Biochemist: The target is 30S ribosomal protein S30 from Uliginosibacterium: MKLAIKKISGTPLDHAVIAHIERRAEFALARLKLHVQQVQVGLIDLNGPRGGIDKCCQVQVKLAGEPALVVAETSEDSYAAINRAFSVASHLAARRIERRSHRRHPEMREMLQVPAIVG

The starting nanobody, numbered sequentially along its chain, is: QVQLQESGGGLVQPGGSLRLSCAASGFTLDNYVMSWVRQAPGEGREWVSYIVGLFGTTYYADSVKGRFTIARDNVKNTLYLLMDSLKSDDTAVYYCARARRAYSPDPDGIEIDVWGQGTQVTVSS

Predicted structure:
């Protein structure tokens, strides 16, 4: 699973935040790693040092054979924003993979609209 | 002061094209999920398209997929909607919107915190 930190603005990026992102990505997505090609993470300080609900974490999960999933979560706290973004991304990725697995059942001939011997 | 200002609407024949513009001020467009939403007379608002600011990933409603293109110019801080092959069903007021929260590609997961004033698109049949 490839993890890339793509953009961070307005907030100092220290080892603790980077390590937290890496831990959360692993915890949230490890069970899906056979389907996850890439994870991109951006942390943005929308309002700067003034505070408020102003830390945004955006997570993009690229899945094999599926459109990318993107989650954007905003919080007063960057750790909270990161935690929620990865939790939601894990949930959505799992649901997407389950739906794809269901659609790729051996009955795929129905999706191709080719006449077949129907029992 | 955060503002969105749409322009580029007008009257067009079926099969025609239009480009809508949305000038953003008071914030950096590429930090947000940005959306186009439309409202036909007597109807509720319908999600059209959105773009994820940091990654440039785009999503479209099925009704416009293949005909509309969302784009942005980060230098001009401007969002676009390029509309081709217009139909009478596309007649609506089109709004530019900024999302506070988004769970793409699920449109039910979008929470808007800033709306533009809207621009009228009329496709005469």
């Amino acid at each position: 699973m490839k993890l890339a930190i793509k953009k961070i603005s307005g907030t100092p990026l220290d080892h603790a935040v980077i390590a937290h992102i890496e831990r959360r990505a692993e915890f949230a997505l490890a069970r899906l790693k056979l389907h996850v090609q890439q994870v991109q993470v951006g942390l943005i300080d929308l309002n700067g040092p003034r505070g408020g609900i102003d830390k945004c974490c955006q997570v993009q999960v690229k899945l094999a054979g599926e459109p990318a999933l993107v989650v954007a979560e905003t919080s007063e706290d960057s750790y909270a924003a990161i935690n929620r973004a990865f939790s939601v991304a894990s949930h959505l990725a799992a649901r997407r993979i389950e739906r794809r697995s269901h659609r790729r059942h051996p009955e795929m001939r129905e999706m191709l609209q080719v006449p077949a011997i129907v029992g | 002061q955060v503002q969105l200002q749409e322009s580029g609407g007008g009257l067009v024949q079926p099969g025609g094209s239009l480009r809508l513009s949305c000038a953003a001020s008071g914030f950096t467009l590429d930090n947000y999920v940005m959306s186009w939403v439309r409202q036909a007379p007597g109807e509720g608002r319908e999600w059209v398209s959105y773009i994820v600011g940091l990654f440039g990933t785009t999503y479209y409603a099925d009704s416009v997929k293949g005909r509309f293109t969302i784009a942005r110019d980060n230098v001009k801080n401007t969002l676009y909607l390029l509309m081709d092959s217009l139909k009478s069903d596309d007649t609506a007021v089109y709004y530019c919107a900024r999302a506070r929260r988004a769970y793409s590609p699920d449109p039910d997961g979008i929470e808007i915190d800033v709306w533009g004033q809207g621009t009228q698109v009329t496709v005469s049949s």

How does it sit?

Structural biologist: All structures and outcomes here come from comparing computed predictions, not from measurements. The binder's CDR3 runs along a target strand, its Ala102 and Ser104 pairing backbones with Ala72 and Val70, while its Tyr103 reaches helix residues Val88 and Leu92. Binder Leu54 and Phe55, in CDR2, lie across the target's sheet, and CDR1 meets target Lys7, Ile44 and Leu46.

Biochemist: The first trial swaps binder leucine 54 to glycine and arginine 100 to histidine. What happens?

Structural biologist: Leu54 rests against target Lys7, Gly42, Ile44 and Gln58, and Arg100 has a backbone hydrogen bond to target Thr74. The variant ranks far worse, so the starting design remains the current lead. No reliable placement emerges. Glycine may leave a hollow and loosen the loop, though either swap could be responsible.

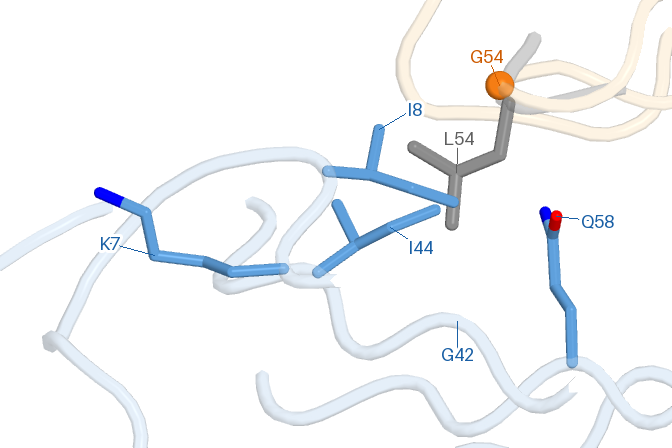
Leucine 54 to glycine, with the old side chain gray, the new residue orange, and target residues including Lys7, Ile44 and Gln58 blue. In every panel, a dashed line is a polar contact in that particular model; the discussion ignores those that don't recur across predictions.

Biochemist: What about serine 104 to alanine with proline 107 to glycine?

Structural biologist: Ser104 leans on target Val70 besides pairing with its backbone; Pro107 has no lasting contact. This pair is predicted to be beneficial and becomes the current lead. Ala104 keeps the backbone bond as the binder shifts, bringing its Pro105 onto target Leu69 and its Asp106 into a salt bridge with target Arg96. A more flexible loop may settle better.

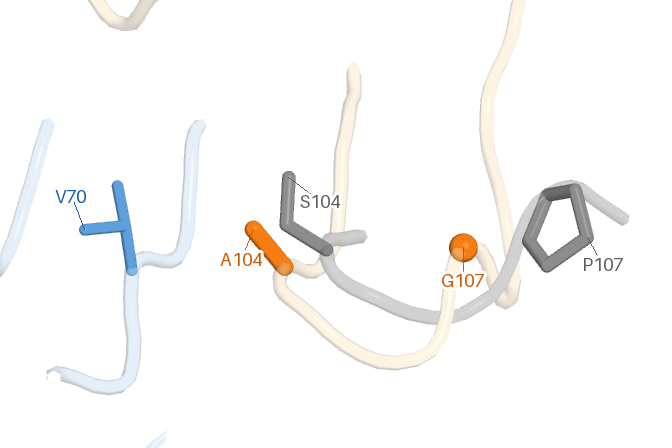
Serine 104 to alanine and proline 107 to glycine, with target Val70.

Biochemist: And arginine 100 to lysine with arginine 101 to serine?

Structural biologist: Arg100 bonds to target Thr74, and Arg101 lies against target Glu73. The result ranks worse and is dropped. The binder moves, with Lys100 keeping the backbone bond but Ser101 only grazing target Ala72 and Glu73. Losing a long, positive side chain beside that glutamate is a plausible cost.

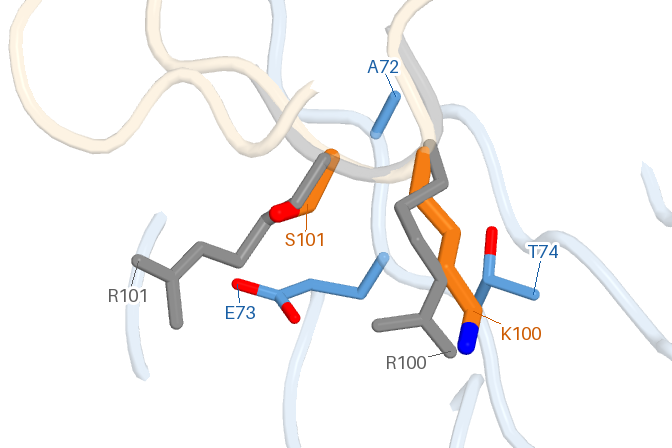
Arginine 100 to lysine and arginine 101 to serine, with target Ala72, Glu73 and Thr74.

Biochemist: How does tyrosine 59 to serine fare?

Structural biologist: Tyr59 hydrogen-bonds to the backbone of target Ala68 and covers Val70. With serine, the design is less likely to bind, by the model, so tyrosine stays. Ser59 appears too short to reach, and a new contact between binder Thr57 and target Val70 does not compensate.

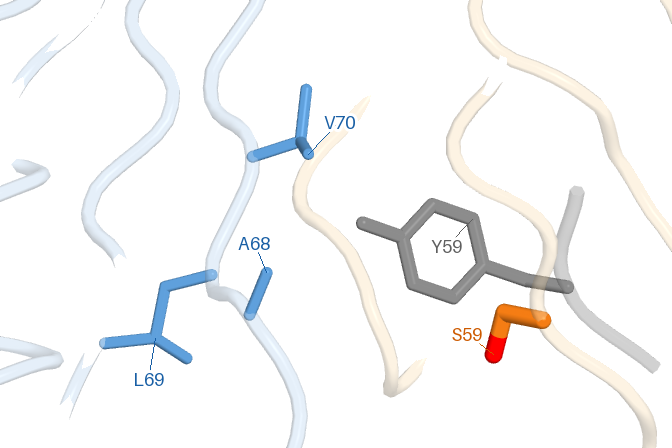
Tyrosine 59 to serine, with target Ala68, Leu69 and Val70.

Biochemist: Next is phenylalanine 55 to lysine with threonine 57 to leucine.

Structural biologist: Phe55 spreads over target Gln40, Val41, Gln58, Val59 and Gln60, and Thr57 hydrogen-bonds to that same Gln60. The combination is predicted to be strongly deleterious and is discarded. The model cannot place it with confidence, perhaps because a flexible, charged lysine replaces a flat ring poorly.

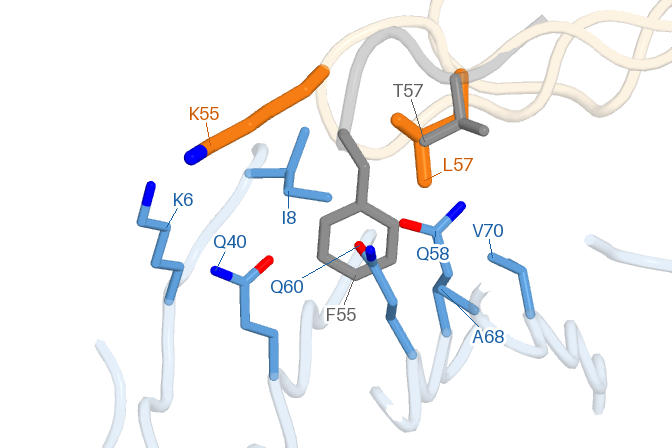
Phenylalanine 55 to lysine and threonine 57 to leucine, with target residues including Gln40, Gln58 and Gln60.

Biochemist: What if threonine 57 to leucine comes with aspartate 108 to glycine?

Structural biologist: Thr57 has its bond to target Gln60, and Asp108 forms a salt bridge with target Arg95. This ranks better, and both swaps enter the current lead. Leu57 now nestles against Gln60, while Gly108 has no regular partner. The contacts don't readily explain the gain, but it suggests Lys55 was the main problem in the previous trial.

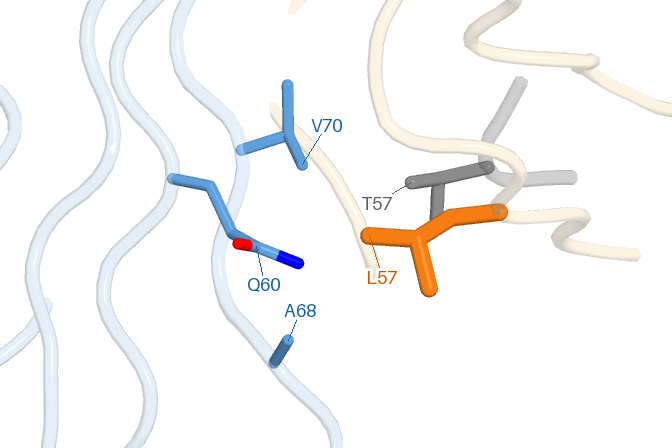
Threonine 57 to leucine, with target Gln60, Ala68 and Val70.

Biochemist: What does alanine 102 to methionine do?

Structural biologist: Ala102 pairs backbones with target Ala72. The swap is predicted to be neutral and is not kept. Methionine preserves that bond and adds contact with target Val70, so the backbone probably matters more here than extra packing.

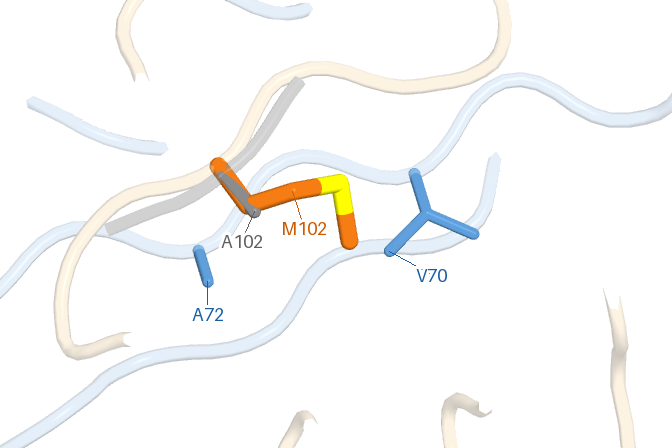
Alanine 102 to methionine, with target Val70 and Ala72.

Biochemist: And leucine 57 to proline with alanine 104 to proline?

Structural biologist: Leu57 touches target Gln60, and Ala104 pairs with target Val70. By the model, this variant is far less likely to bind, and the current lead stands. There is no dependable pose. Proline lacks an amide hydrogen and restricts the backbone, so it could disrupt strand pairing at either site.

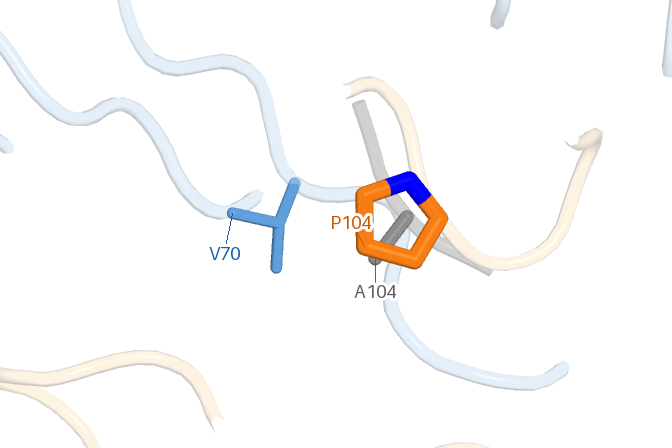
Alanine 104 to proline, with target Val70.

Biochemist: How about proline 105 to tryptophan?

Structural biologist: Pro105 sits against target Leu69. Tryptophan ranks far worse, so proline stays. With no convincing complex to inspect, I can only infer that the large ring fits badly or that the loop needs proline's bend.

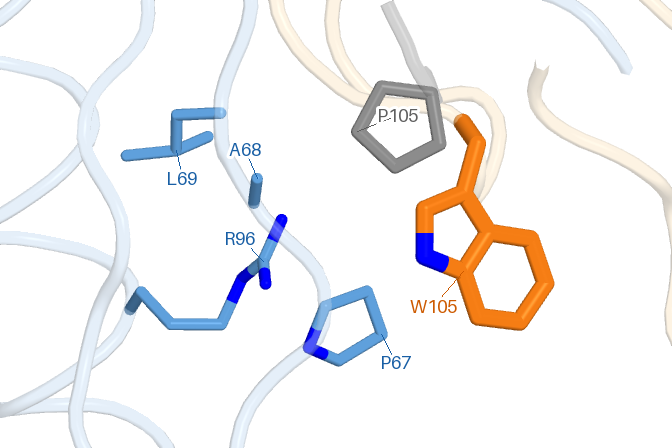
Proline 105 to tryptophan, with target Pro67, Ala68, Leu69 and Arg96.

Biochemist: Then comes arginine 101 to aspartate with glutamate 111 to aspartate.

Structural biologist: Arg101 lies on target Glu73, while Glu111 just brushes target Val118. Together the swaps are predicted to be very harmful and are rejected. The binder's position becomes uncertain. Asp101 would put a negative charge beside the target's glutamate, making repulsion a reasonable guess.

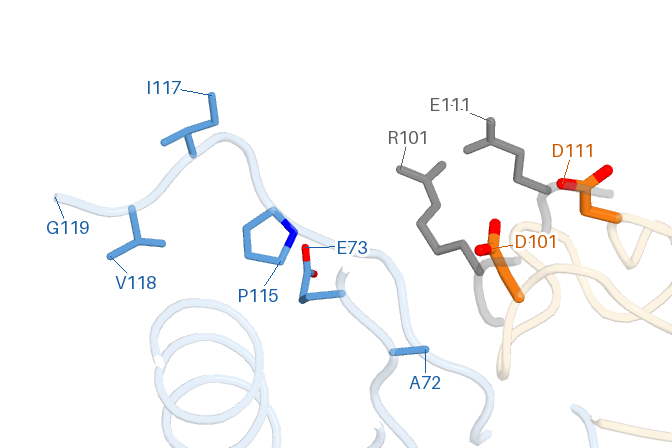
Arginine 101 to aspartate and glutamate 111 to aspartate, with target residues including Glu73 and Val118.

Biochemist: And glutamate 111 to aspartate alone?

Structural biologist: Glu111 has only that faint contact with target Val118. The swap ranks worse and is left behind. Asp111 has no consistent contact, and binder Arg100 loses packing against target Thr74, though the cause is unclear. The steeper fall of the preceding pair suggests Asp101 adds harm of its own.

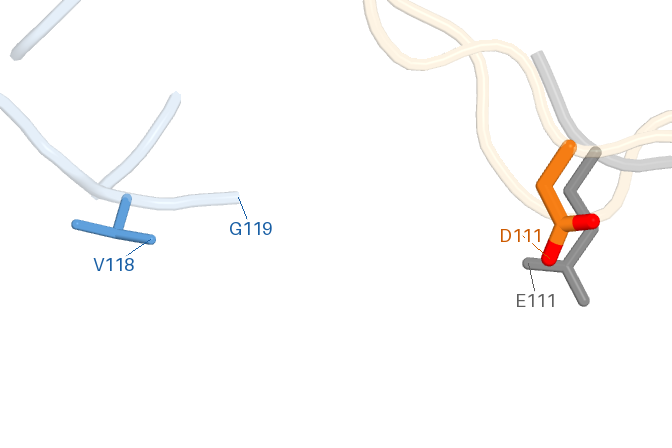
Glutamate 111 to aspartate, with target Val118 and Gly119.

Biochemist: What of arginine 101 to valine with alanine 102 to leucine?

Structural biologist: The old residues meet target Glu73 and Ala72, respectively. The model makes this design much less likely to bind, so neither swap survives. It yields no trustworthy pose. Since position 102 tolerates methionine, I suspect the loss of arginine, although branched leucine could also interfere.

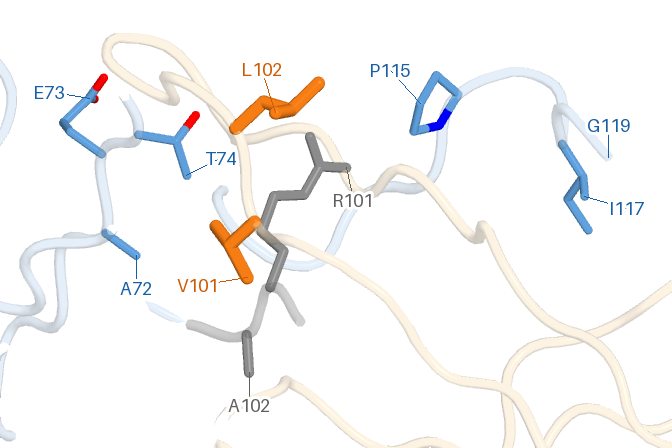
Arginine 101 to valine and alanine 102 to leucine, with target residues including Ala72, Glu73 and Thr74.

Biochemist: How does glycine 53 to proline fare?

Structural biologist: Gly53 has no persistent contact with the target. Proline is predicted to be helpful and joins the current lead. It has no such contact either, but the binder shifts: its Asn31 gains a hydrogen bond to target Lys7 and packing against Ile44, while its Tyr32 and Leu57 leave target Ile44 and Gln60. Proline may stiffen CDR2 in a useful shape.

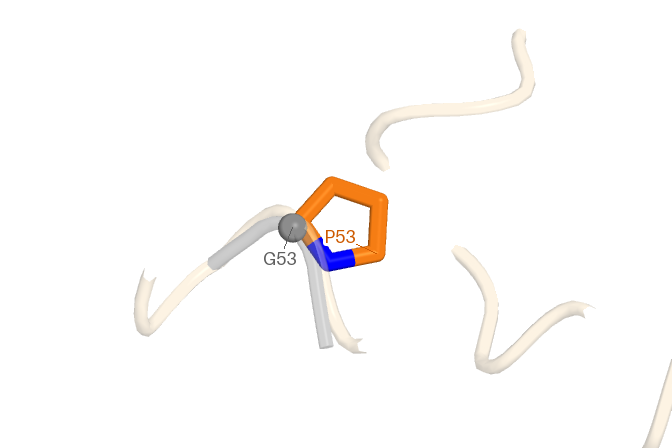
Glycine 53 to proline, with no target residue near enough to draw.

Biochemist: And asparagine 31 to aspartate with arginine 101 to tryptophan?

Structural biologist: Asn31 engages target Lys7, Ile44 and Gln58. Arg101 lies against target Glu73, near the similarly positive Arg84. The pair ranks far worse and is set aside. No clear arrangement is predicted. The result fits a preference for arginine at 101 despite that nearby charge, but Asp31 may contribute.

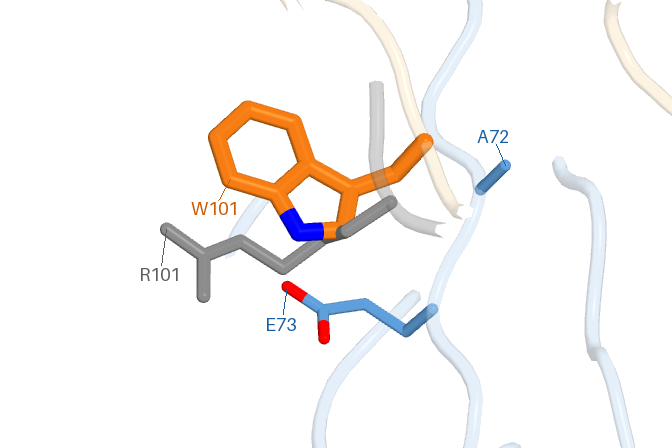
Arginine 101 to tryptophan, laid onto the earlier design's pose, with target Ala72 and Glu73.

Biochemist: What about proline 105 to tyrosine with aspartate 106 to threonine?

Structural biologist: Pro105 touches target Leu69, and Asp106 has its salt bridge to target Arg96. These swaps are predicted to be deleterious, leaving the current lead unchanged. In a shifted pose, Tyr105 contacts both target residues and hydrogen-bonds to Arg96, while Thr106 loses touch. Those additions may not repay the loss of proline's shape or the charge pair.

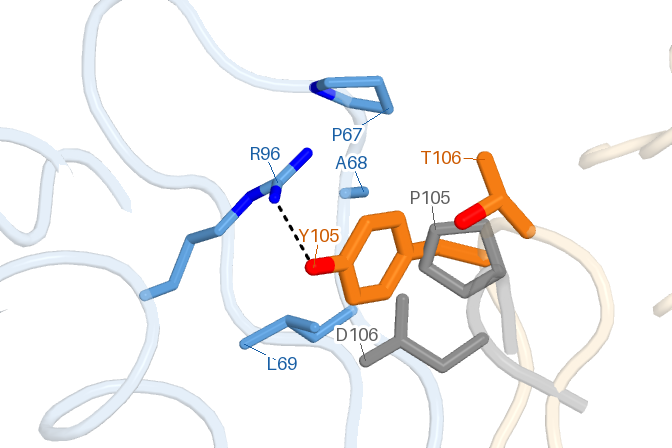
Proline 105 to tyrosine and aspartate 106 to threonine near target Leu69 and Arg96, with the old binder laid onto the new pose.

Biochemist: And aspartate 106 to glutamine?

Structural biologist: Asp106 again starts out paired with target Arg96. The swap is predicted to be harmless but is not adopted. Gln106 only skims target Leu92 and Arg96. The salt bridge therefore seems dispensable, which points toward position 105 in the previous trial.

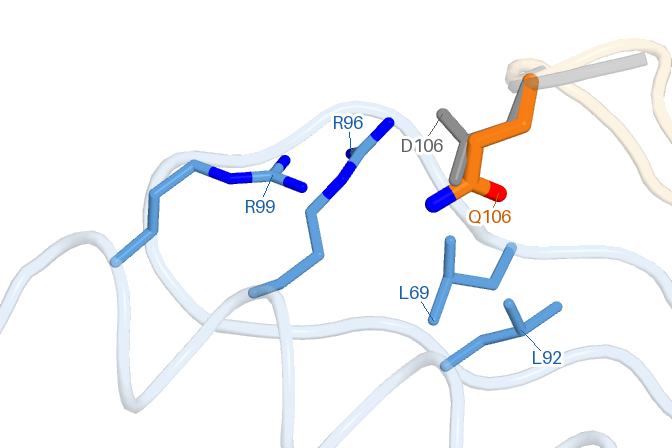
Aspartate 106 to glutamine, with target Leu69, Leu92, Arg96 and Arg99.

Biochemist: Which design comes out best overall?

Structural biologist: The one carrying glycine 53 to proline, threonine 57 to leucine, serine 104 to alanine, proline 107 to glycine and aspartate 108 to glycine. It ranks far better than the start and has a confidently predicted interface.

Its sequence is: QVQLQESGGGLVQPGGSLRLSCAASGFTLDNYVMSWVRQAPGEGREWVSYIVPLFGLTYYADSVKGRFTIARDNVKNTLYLLMDSLKSDDTAVYYCARARRAYAPDGGGIEIDVWGQGTQVTVSS

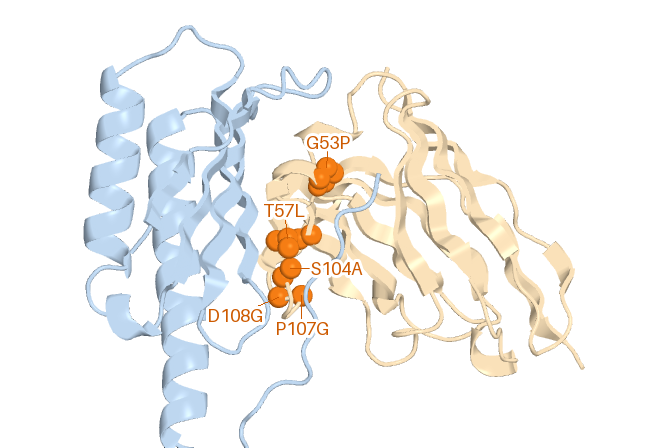
The whole final complex, with the target pale blue, the binder pale orange and side chains that differ from the start as orange spheres.

Biochemist: So what does this target want from a binder?

Structural biologist: The predictions favor backbone pairing from binder positions 102 and 104 to target Ala72 and Val70, for which alanine suffices. They favor large hydrophobic or aromatic side chains over the sheet, as with binder Leu54, Phe55 and Tyr59, whose hydroxyl can also reach the target's backbone. Binder Tyr103 spans strand and helix, although no trial tests it. A long, positive Arg101 seems to suit target Glu73, but it is never swapped alone.

Loop shape appears to matter too, with proline favored at binder positions 53 and 105. Glycines at 107 and 108 accompany gains, though only alongside other swaps. The predictions argue against shortening binder Tyr59 or Glu111 and against tryptophan at 105. Less directly, they discourage lysine at 55, an acid at 101, and prolines placed together at 57 and 104.